# Nanobody variants against a Sphaerotilaceae plasmid stabilization protein

The target is a plasmid stabilization protein from Sphaerotilaceae: MQVRLLTEASADLDSIAEYIGQNNPRRARSFIHELRQKIFGLSTMAASFRVVPRYAASELRRRVHDPYQIFYIADVELGVVHVVRVLHSARDTDPLLVRYE

The starting nanobody, numbered sequentially along its chain, is: QVQLVESGGGLVQPGGSLRLSCVASGFTFSSFRIYFMGWFRQAPGKEREGLSLISIGGGGSTSYSDSVKGRFTISRDNAKNTVYLQMNSLKPEDTAVYYCVAGLEEGLIFNPYWGQGTQVTVSS

Structure prediction before any mutation:
């Protein structure tokens, strides 16, 4: 399946890189590479992670890369995975994901 | 149009080494549309497992899964449009079909291109 980042998810990755990079530029690069690897892995594993019950109407799924969560929707008919956000697990996701309720 | 061809697979004894090659055609590594290349494997009855990725359009950052970290090394030769996987200290559980993958990025889109795979068998 093709993997597409929404602009918000791309901005999330940039923010994560900047946050980690303030104190550890090498770790910021390696961590973003790990995240992108898991994002790209959804091209073959999109059905492997559970739908988040609160967002079942949108069939929003979550893949974990501690301490972050990769939120995505798989459109099997179109053959596309949409990555909608990448958020720290400690954040309150309700206001950030309300559109998927 | 984009093609990936793996080579270097085969039969090897436990503790042995192999070097896999993946030659890319239909594009060059100097193209800024290629974001990363890497290696996945699939053992019979298991899901395809990501092993290693290397960034193509940047400083060549690498990543490894825990199952191969310290034993496998990914590298690239941009002049040959080739990515390598050096596999050391091979174990029977490393037996699988090894796939090269390229992620082409156009804006916010990652299009995966897969090779046909090369068999690696680790057996006495």
């Amino acid at each position: 399946m093709q993997v597409r980042l929404l602009t918000e998810a791309s901005a999330d990755l940039d923010s994560i890189a900047e946050y980690i990079g303030q104190n550890n530029p090498r770790r910021a690069r390696s961590f973003i590479h790990e995240l992108r690897q898991k994002i790209f892995g959804l091209s073959t594993m999109a059905a492997s992670f559970r739908v988040v019950p609160r967002y079942a109407a949108s069939e929003l799924r979550r893949r974990v890369h501690d301490p972050y969560q990769i939120f995505y929707i798989a459109d099997v008919e179109l053959g596309v995975v949409h990555v909608v956000r990448v958020l720290h697990s400690a954040r309150d996701t309700d206001p950030l994901l309300v559109r998927y309720e | 149009q984009v093609q990936l061809v793996e080579s270097g697979g085969g039969l090897v004894q436990p503790g042995g080494s192999l070097r896999l090659s993946c030659v890319a055609s239909g594009f060059t590594f100097s193209s800024f549309r290629i974001y990363f290349m890497g290696w996945f494997r699939q053992a019979p009855g298991k899901e395809r497992e990501g092993l290693s990725l290397i960034s193509i359009g940047g400083g060549g950052s690498t990543s490894y899964s825990d199952s191969v970290k310290g034993r496998f090394t990914i590298s690239r030769d941009n002049a040959k449009n080739t990515v390598y996987l050096q596999m050391n200290s091979l174990k029977p559980e490393d037996t699988a079909v090894y796939y090269c993958v390229a992620g082409l990025e156009e804006g916010l889109i990652f299009n995966p291109y897969w090779g046909q795979g090369t068999q690696v068998t680790v057996s006495s």

All structures here are modeled, and every effect on binding is predicted rather than measured.

## Y35→L/G103→F

The first variant trims an aromatic side chain in CDR1 and adds one in CDR3. The initial template, the starting nanobody, has no reliable placement on the target, so its contacts are unknown. The variant scores below it and also lacks a dependable pose.

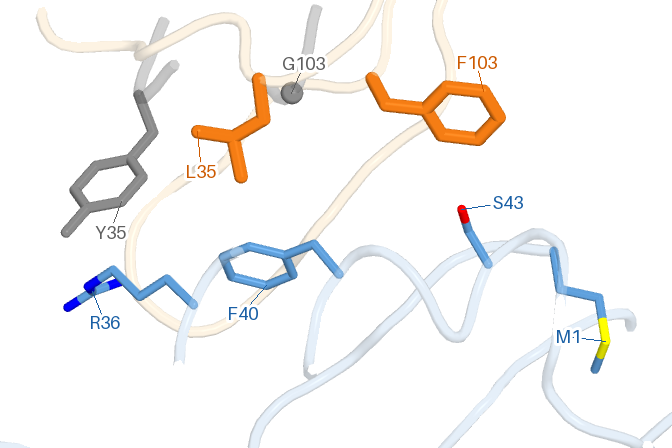
Y35→L/G103→F with target M1, R36, F40 and S43, showing old side chains in gray, new ones in orange and target residues in blue. In every panel, a dashed line is a polar contact in that particular model; only those that persist from model to model count as bonds in the text.

## T62→H/I109→Q/N111→Y

These mutations put histidine in CDR2 and glutamine and tyrosine in CDR3, at positions with no known contacts. The predicted effect is negative. The complex remains too uncertain to suggest why.

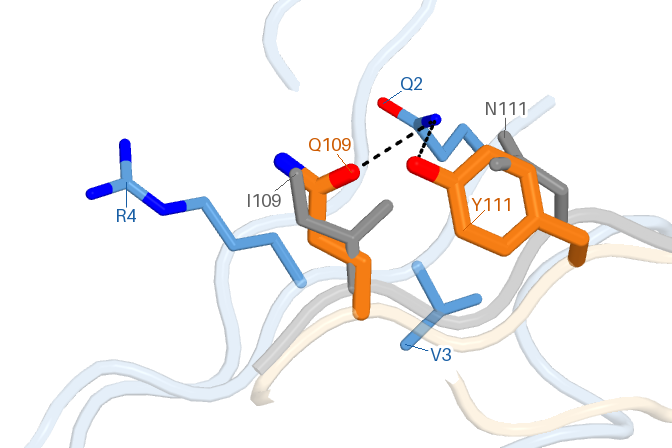
I109→Q and N111→Y with target Q2, V3 and R4.

## G103→F

Phenylalanine alone now replaces the flexible CDR3 glycine, whose contacts are unknown. The calculation disfavors the variant, which again has no reliable placement, and the starting sequence remains the template.

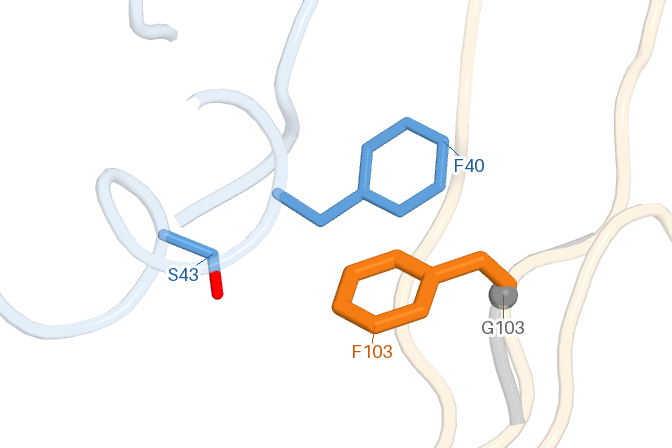
G103→F with target F40 and S43.

## S61→L/I109→T/N111→T

Leucine enters CDR2 and two threonines enter CDR3 of the still unplaced template. The variant scores far above it and becomes the new template.

A defined interface appears. L61 rests against target H33 and forms a backbone hydrogen bond with it. T109 lies against Q2 and R4 on the target's N-terminal strand, and T111 hydrogen-bonds to Q2. Threonine favors extended backbones and may help CDR3 align with that strand, although no mutation is tested alone here.

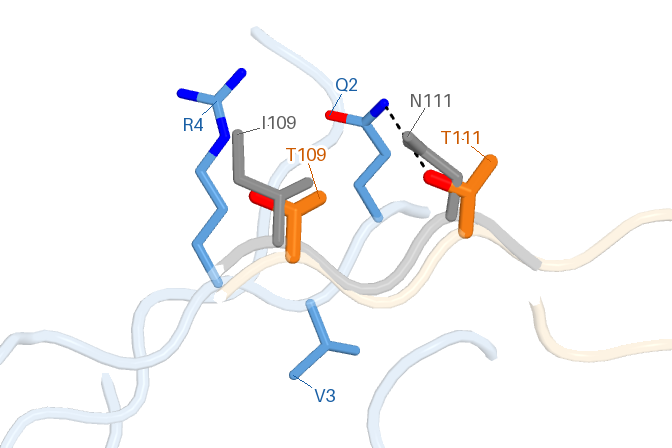
I109→T and N111→T with target Q2, V3 and R4.

## Y35→Q/L61→S

Smaller polar residues replace Y35, which leans on target R36, and L61, which contacts target H33. The score is essentially unchanged, and the template is kept. Q35 only grazes R36, which binder F110 now contacts, while S61 preserves both the packing and the backbone bond to H33. The leucine side chain therefore seems dispensable in this setting.

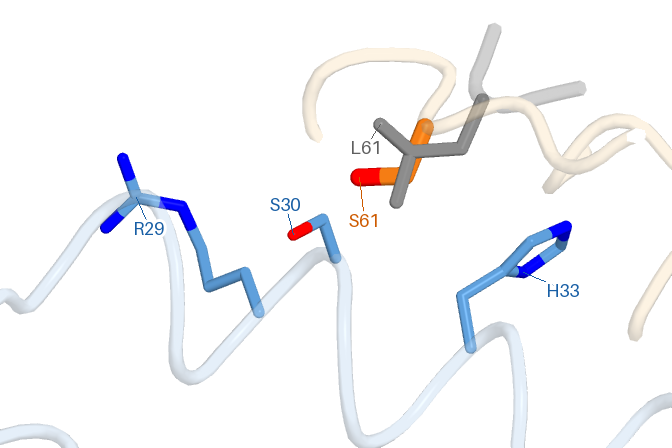
L61→S with target R29, S30 and H33.

## Y35→L/F36→M/P112→N

In the template, Y35 contacts target R36, F36 in CDR1 contacts target F40, and P112 in CDR3 sits against target M1 and F40. The variant is far inferior by the score. Each new residue still reaches R36 or F40, and N112 hydrogen-bonds to target S43 but leaves M1. Losing aromatic surface or proline's rigidity may be responsible, but the effects cannot be separated.

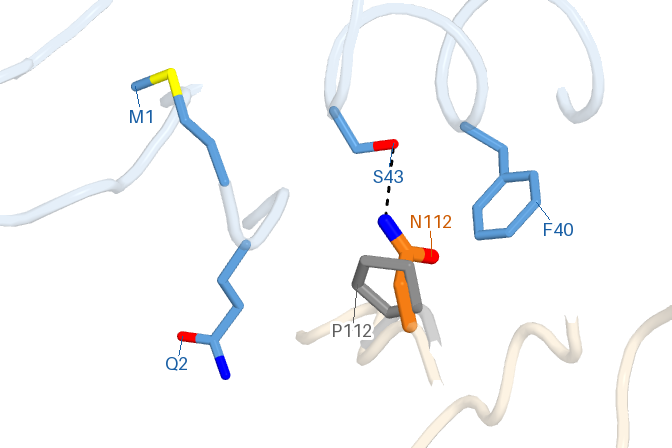
P112→N with target M1, Q2, F40 and S43.

## E105→T/L108→D/T111→N

In CDR3, E105 forms a salt bridge with target R36, L108 packs and pairs its backbone with target L5, and T111 hydrogen-bonds to target Q2. Replacing all three has a strongly negative predicted effect. The binder can no longer be placed reliably, perhaps because several attachments of the loop are disturbed together.

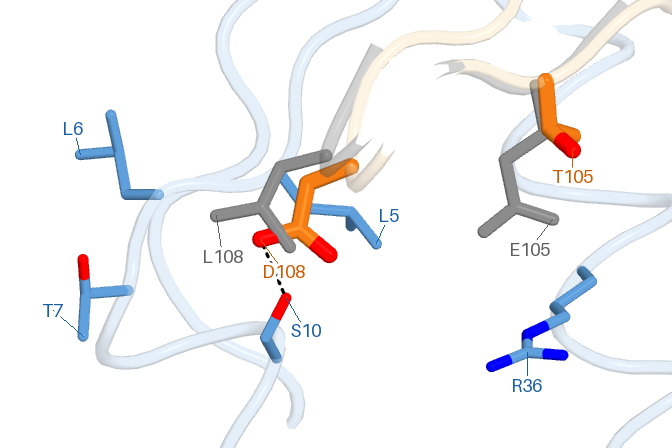
E105→T and L108→D with target L5, L6, T7, S10 and R36.

## L108→I

L108, which lies against target L5, is exchanged for its isomer. The variant is expected to be a much weaker binder. I108 keeps both the backbone hydrogen bond and the packing, so the contacts do not explain the loss. Branching closer to the backbone may fit this site poorly.

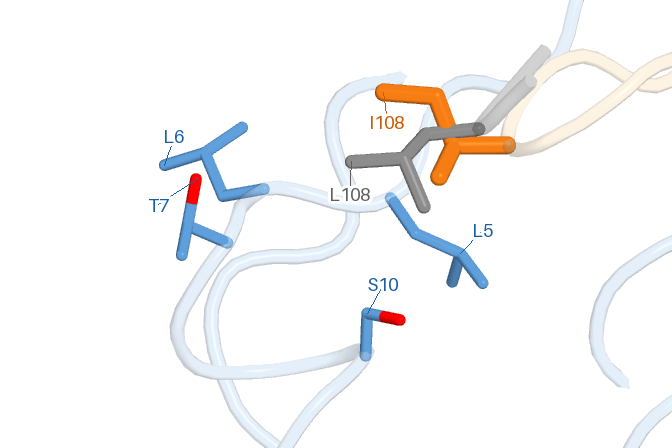
L108→I with target L5, L6, T7 and S10.

## Y35→F/L108→D

Y35, next to target R36, loses its hydroxyl, and L108, next to target L5, becomes acidic. This variant scores below the template. F35 has no persistent contact, whereas D108 retains the L5 interactions and adds a hydrogen bond to target S10. That bond may not repay the cost of placing a charge beside a hydrophobic residue, though the loss at position 35 could also contribute.

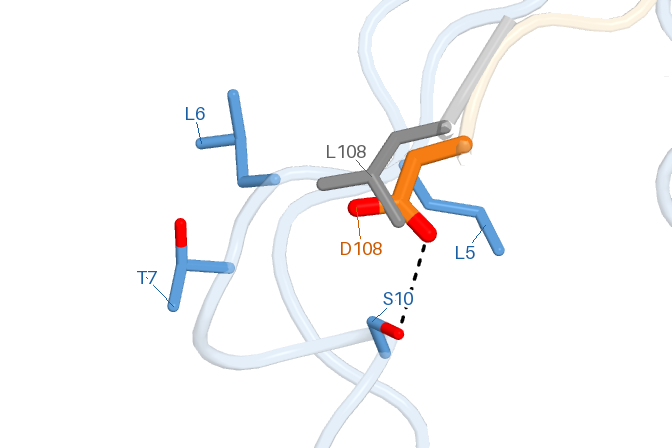
L108→D with target L5, L6, T7 and S10.

## T109→D

Aspartate replaces the threonine lying against target Q2 and R4. The calculation strongly disfavors it. D109 keeps that packing and gains a hydrogen bond to Q2 and a salt bridge with R4, so the contacts alone would suggest the opposite result. Aspartate's low strand propensity or the cost of stripping water from its charge may outweigh these gains.

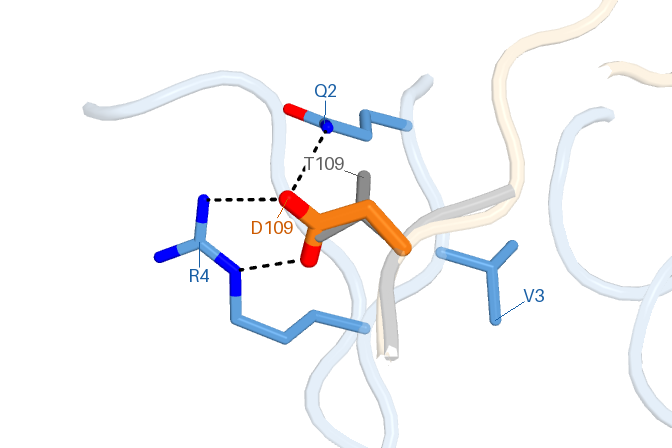
T109→D with target Q2, V3 and R4.

## L61→S/T109→I

L61, at target H33, and T109, at target Q2 and R4, revert to their starting identities. The predicted effect is negative. Both new residues keep their packing, and Y35 gains a hydrogen bond to target R36, but the backbone bond from position 61 to H33 disappears. Since S61 is tolerated alongside Y35→Q, suspicion falls tentatively on the nonpolar isoleucine between polar target side chains.

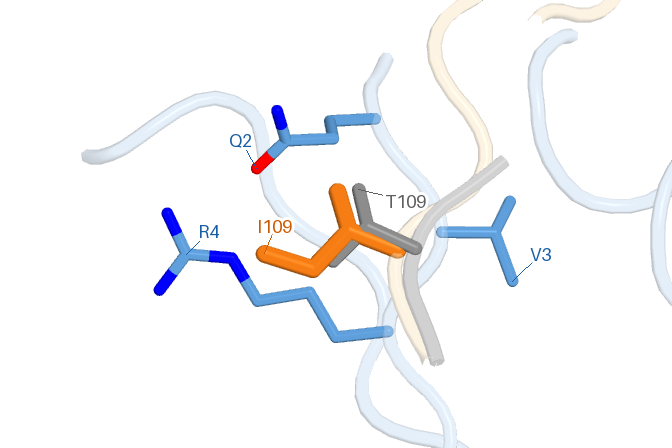
T109→I with target Q2, V3 and R4.

## F36→G/L104→A

This variant removes the F36 ring, which contacts target F40, and shortens L104, a CDR3 residue with no stable target contact. It is superior by the score and becomes the template.

Neither G36 nor A104 holds a contact with the target. Elsewhere, binder L53 now meets target H33, S63 meets target Q37, and Y64 forms a backbone hydrogen bond to Q37. Removing bulk may let CDR2 and the adjoining framework settle against the target helix, although the share of each mutation is unknown.

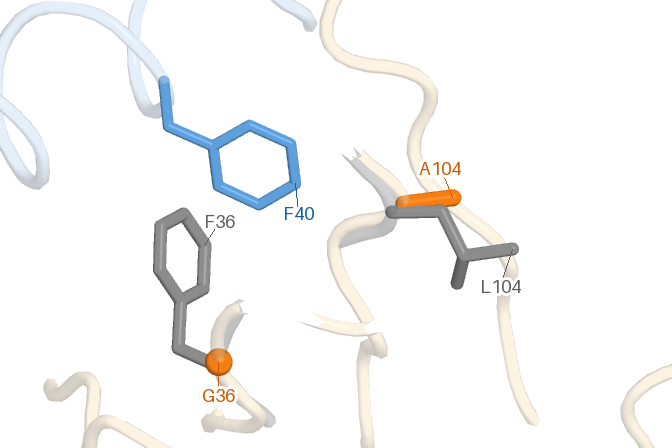
F36→G/L104→A with target F40.

## T111→Y

T111 touches target Q2 and hydrogen-bonds to it. With tyrosine in its place, the variant scores below the template. Y111 still touches Q2 but loses the bond, probably because its hydroxyl sits much farther from the backbone.

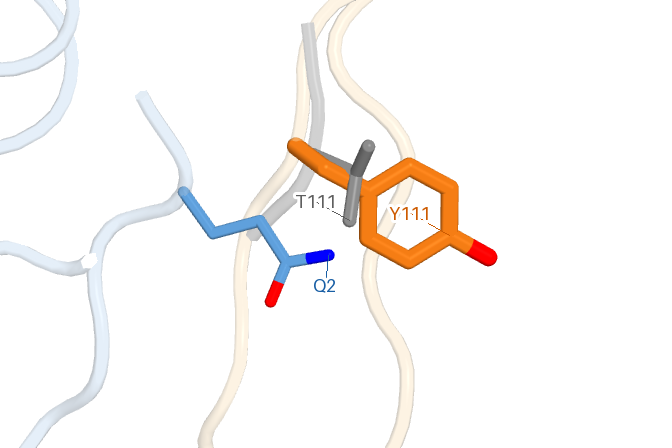
T111→Y with target Q2.

## L61→S/P112→K

In this template, L61 contacts target R29 and H33, and P112 contacts target F40. Serine and lysine at these positions give a much weaker predicted binder. The nanobody adopts a different pose, in which S61 makes no lasting contact and K112 forms salt bridges with target D75 and E77 and touches L78. These charge pairs apparently fail to compensate for leaving the earlier arrangement.

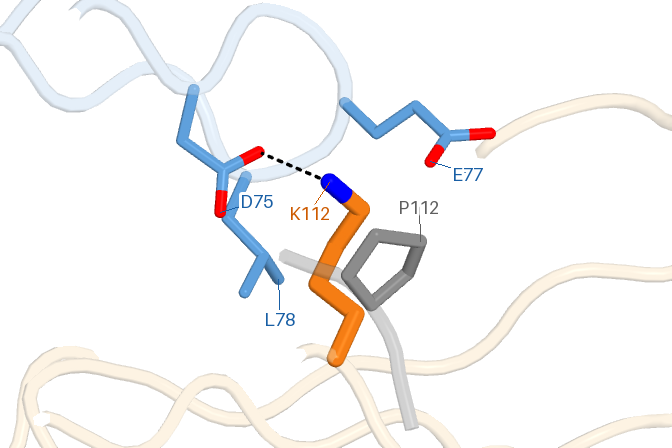
P112→K with target D75, E77 and L78, the old binder being superimposed on the new pose.

## G103→F with G36 and A104

G103, which only brushes target F40 in the current template, again becomes phenylalanine. The calculation favors the variant, and it is carried forward as the template.

F103 lies against target F40, while binder F40, V101 and P112 lose their contacts with that residue. Y35 gains a hydrogen bond to target H33 and packing against H33 and R36. The new ring plausibly offers target F40 a better aromatic partner. The same mutation is unfavorable in the starting sequence, so its benefit appears to depend on the mutations adopted since.

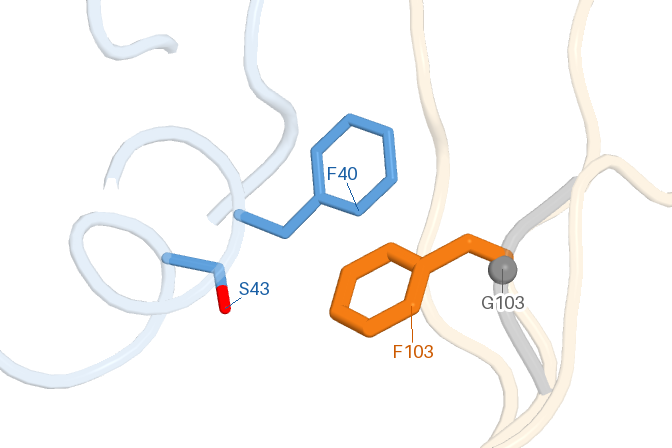
G103→F with target F40 and S43.

## I54→T

I54 in CDR2 makes only marginal contact with target H33. Changing it to threonine has a large negative predicted effect. The pose shifts, leaving T54 at the edge of target F40, and Y35 loses its interactions with target H33 and R36. Isoleucine may support the binder's own loop arrangement, which would make it important despite its slight contact.

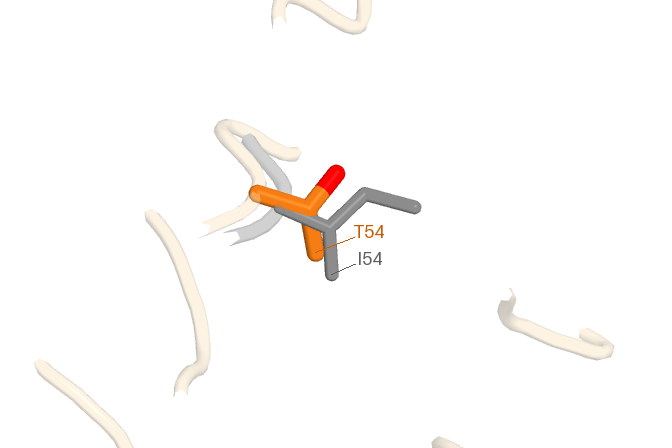
I54→T with the old binder superimposed on the new pose and no target residue near enough to draw.

## F103→I/P112→R

Isoleucine replaces F103 at target F40, and arginine replaces P112 at target M1. The variant scores far below the template and has no trustworthy pose. Losing the ring, losing proline's constraint or adding a bulky charge could each unsettle CDR3.

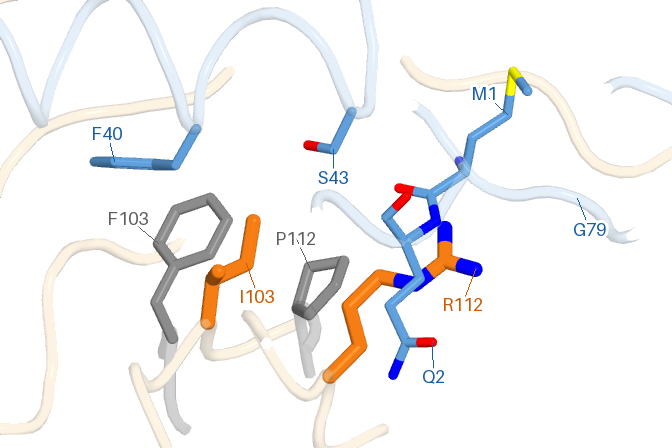
F103→I/P112→R with target M1, Q2, F40, S43 and G79.

## F103→V

The ring that meets target F40 gives way to a small, branched side chain. The result is far inferior by the score. V103 still contacts F40, suggesting that hydrophobic contact alone is insufficient and that the size or flat face of phenylalanine matters.

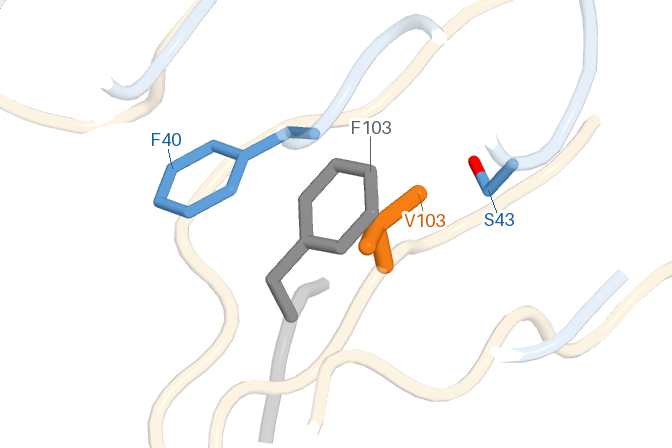
F103→V with target F40 and S43.

## Y35→H/I54→L/F103→G

Y35 hydrogen-bonds to target H33 and lies against H33, R36 and F40, while I54 skims H33 and F103 contacts target F40. The triple mutation is strongly disfavored by the calculation.

Only glancing contacts remain at these positions: H35 with target R36, L54 with H33 and Q37, and G103 with F40. Binder F110 also trades target L5 for I39. E105 regains its salt bridge with target R36, but this seems too little to offset the lost aromatic packing.

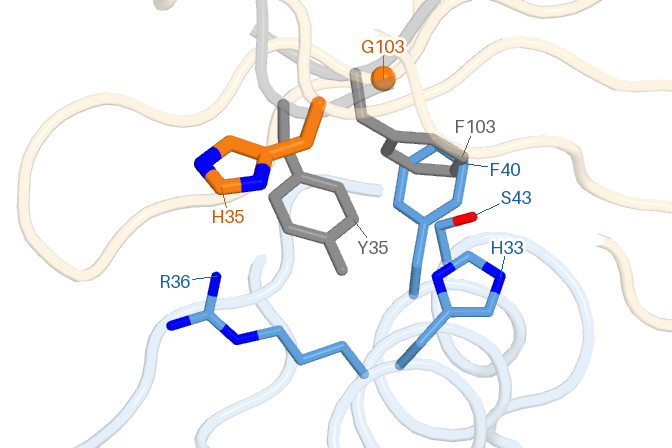
Y35→H and F103→G with target H33, R36, F40 and S43.

## F36→G/S61→L/G103→F/L104→A/I109→T/N111→T

The best design carries these six mutations, scores far above the starting nanobody and has a confidently modeled interface.

Its sequence is: QVQLVESGGGLVQPGGSLRLSCVASGFTFSSFRIYGMGWFRQAPGKEREGLSLISIGGGGLTSYSDSVKGRFTISRDNAKNTVYLQMNSLKPEDTAVYYCVAFAEEGLTFTPYWGQGTQVTVSS

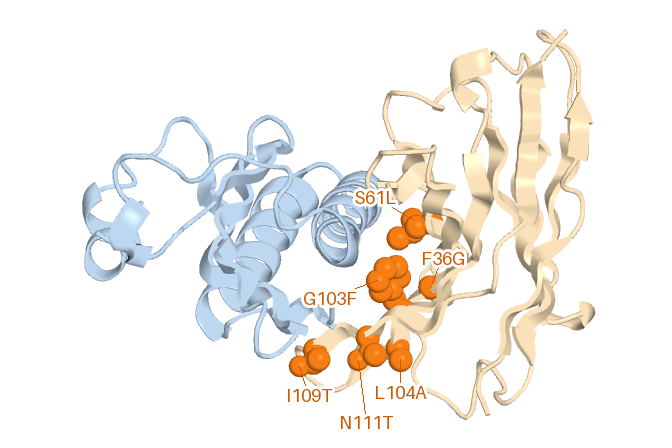
The final complex, with the target in pale blue, the binder in pale orange and side chains that differ from the start as orange spheres.

The predictions favor a binder that runs CDR3 along the target's N-terminal strand while covering the neighboring helical surface. Along the strand, binder L108 and F110 form backbone hydrogen bonds with target L5 and V3, respectively, and both rest against L5. Leucine is preferred at 108, even over isoleucine. Small, neutral, polar threonines suit positions 109 and 111 beside target Q2. Proline at 112 contacts target M1, and every variant replacing it scores far lower, though always with other mutations present.

On the helical surface, the calculation favors phenylalanine at 103 against target F40, in a background with small residues at 36 and 104. Y35 spans target H33, R36 and F40, although an earlier template tolerates glutamine there alongside S61. Binder L53, L61, S63 and Y64 line the stretch from target R29 to Q37, and isoleucine is preferred over threonine at 54, possibly as internal support. Binder framework residues F40, E47, R48, L51 and W114 extend the interface across target Q37, G41, T44 and S48, but their preferences are untested.

The predictions argue against aspartate at 109 and probably 108, tyrosine at 111, and smaller replacements for F103 once this interface is established. A new salt bridge or hydrogen bond is not sufficient reason to keep a mutation, since several variants gain one and still score lower. On this target, predicted binding appears to depend more on side-chain shape and on preserving the pose.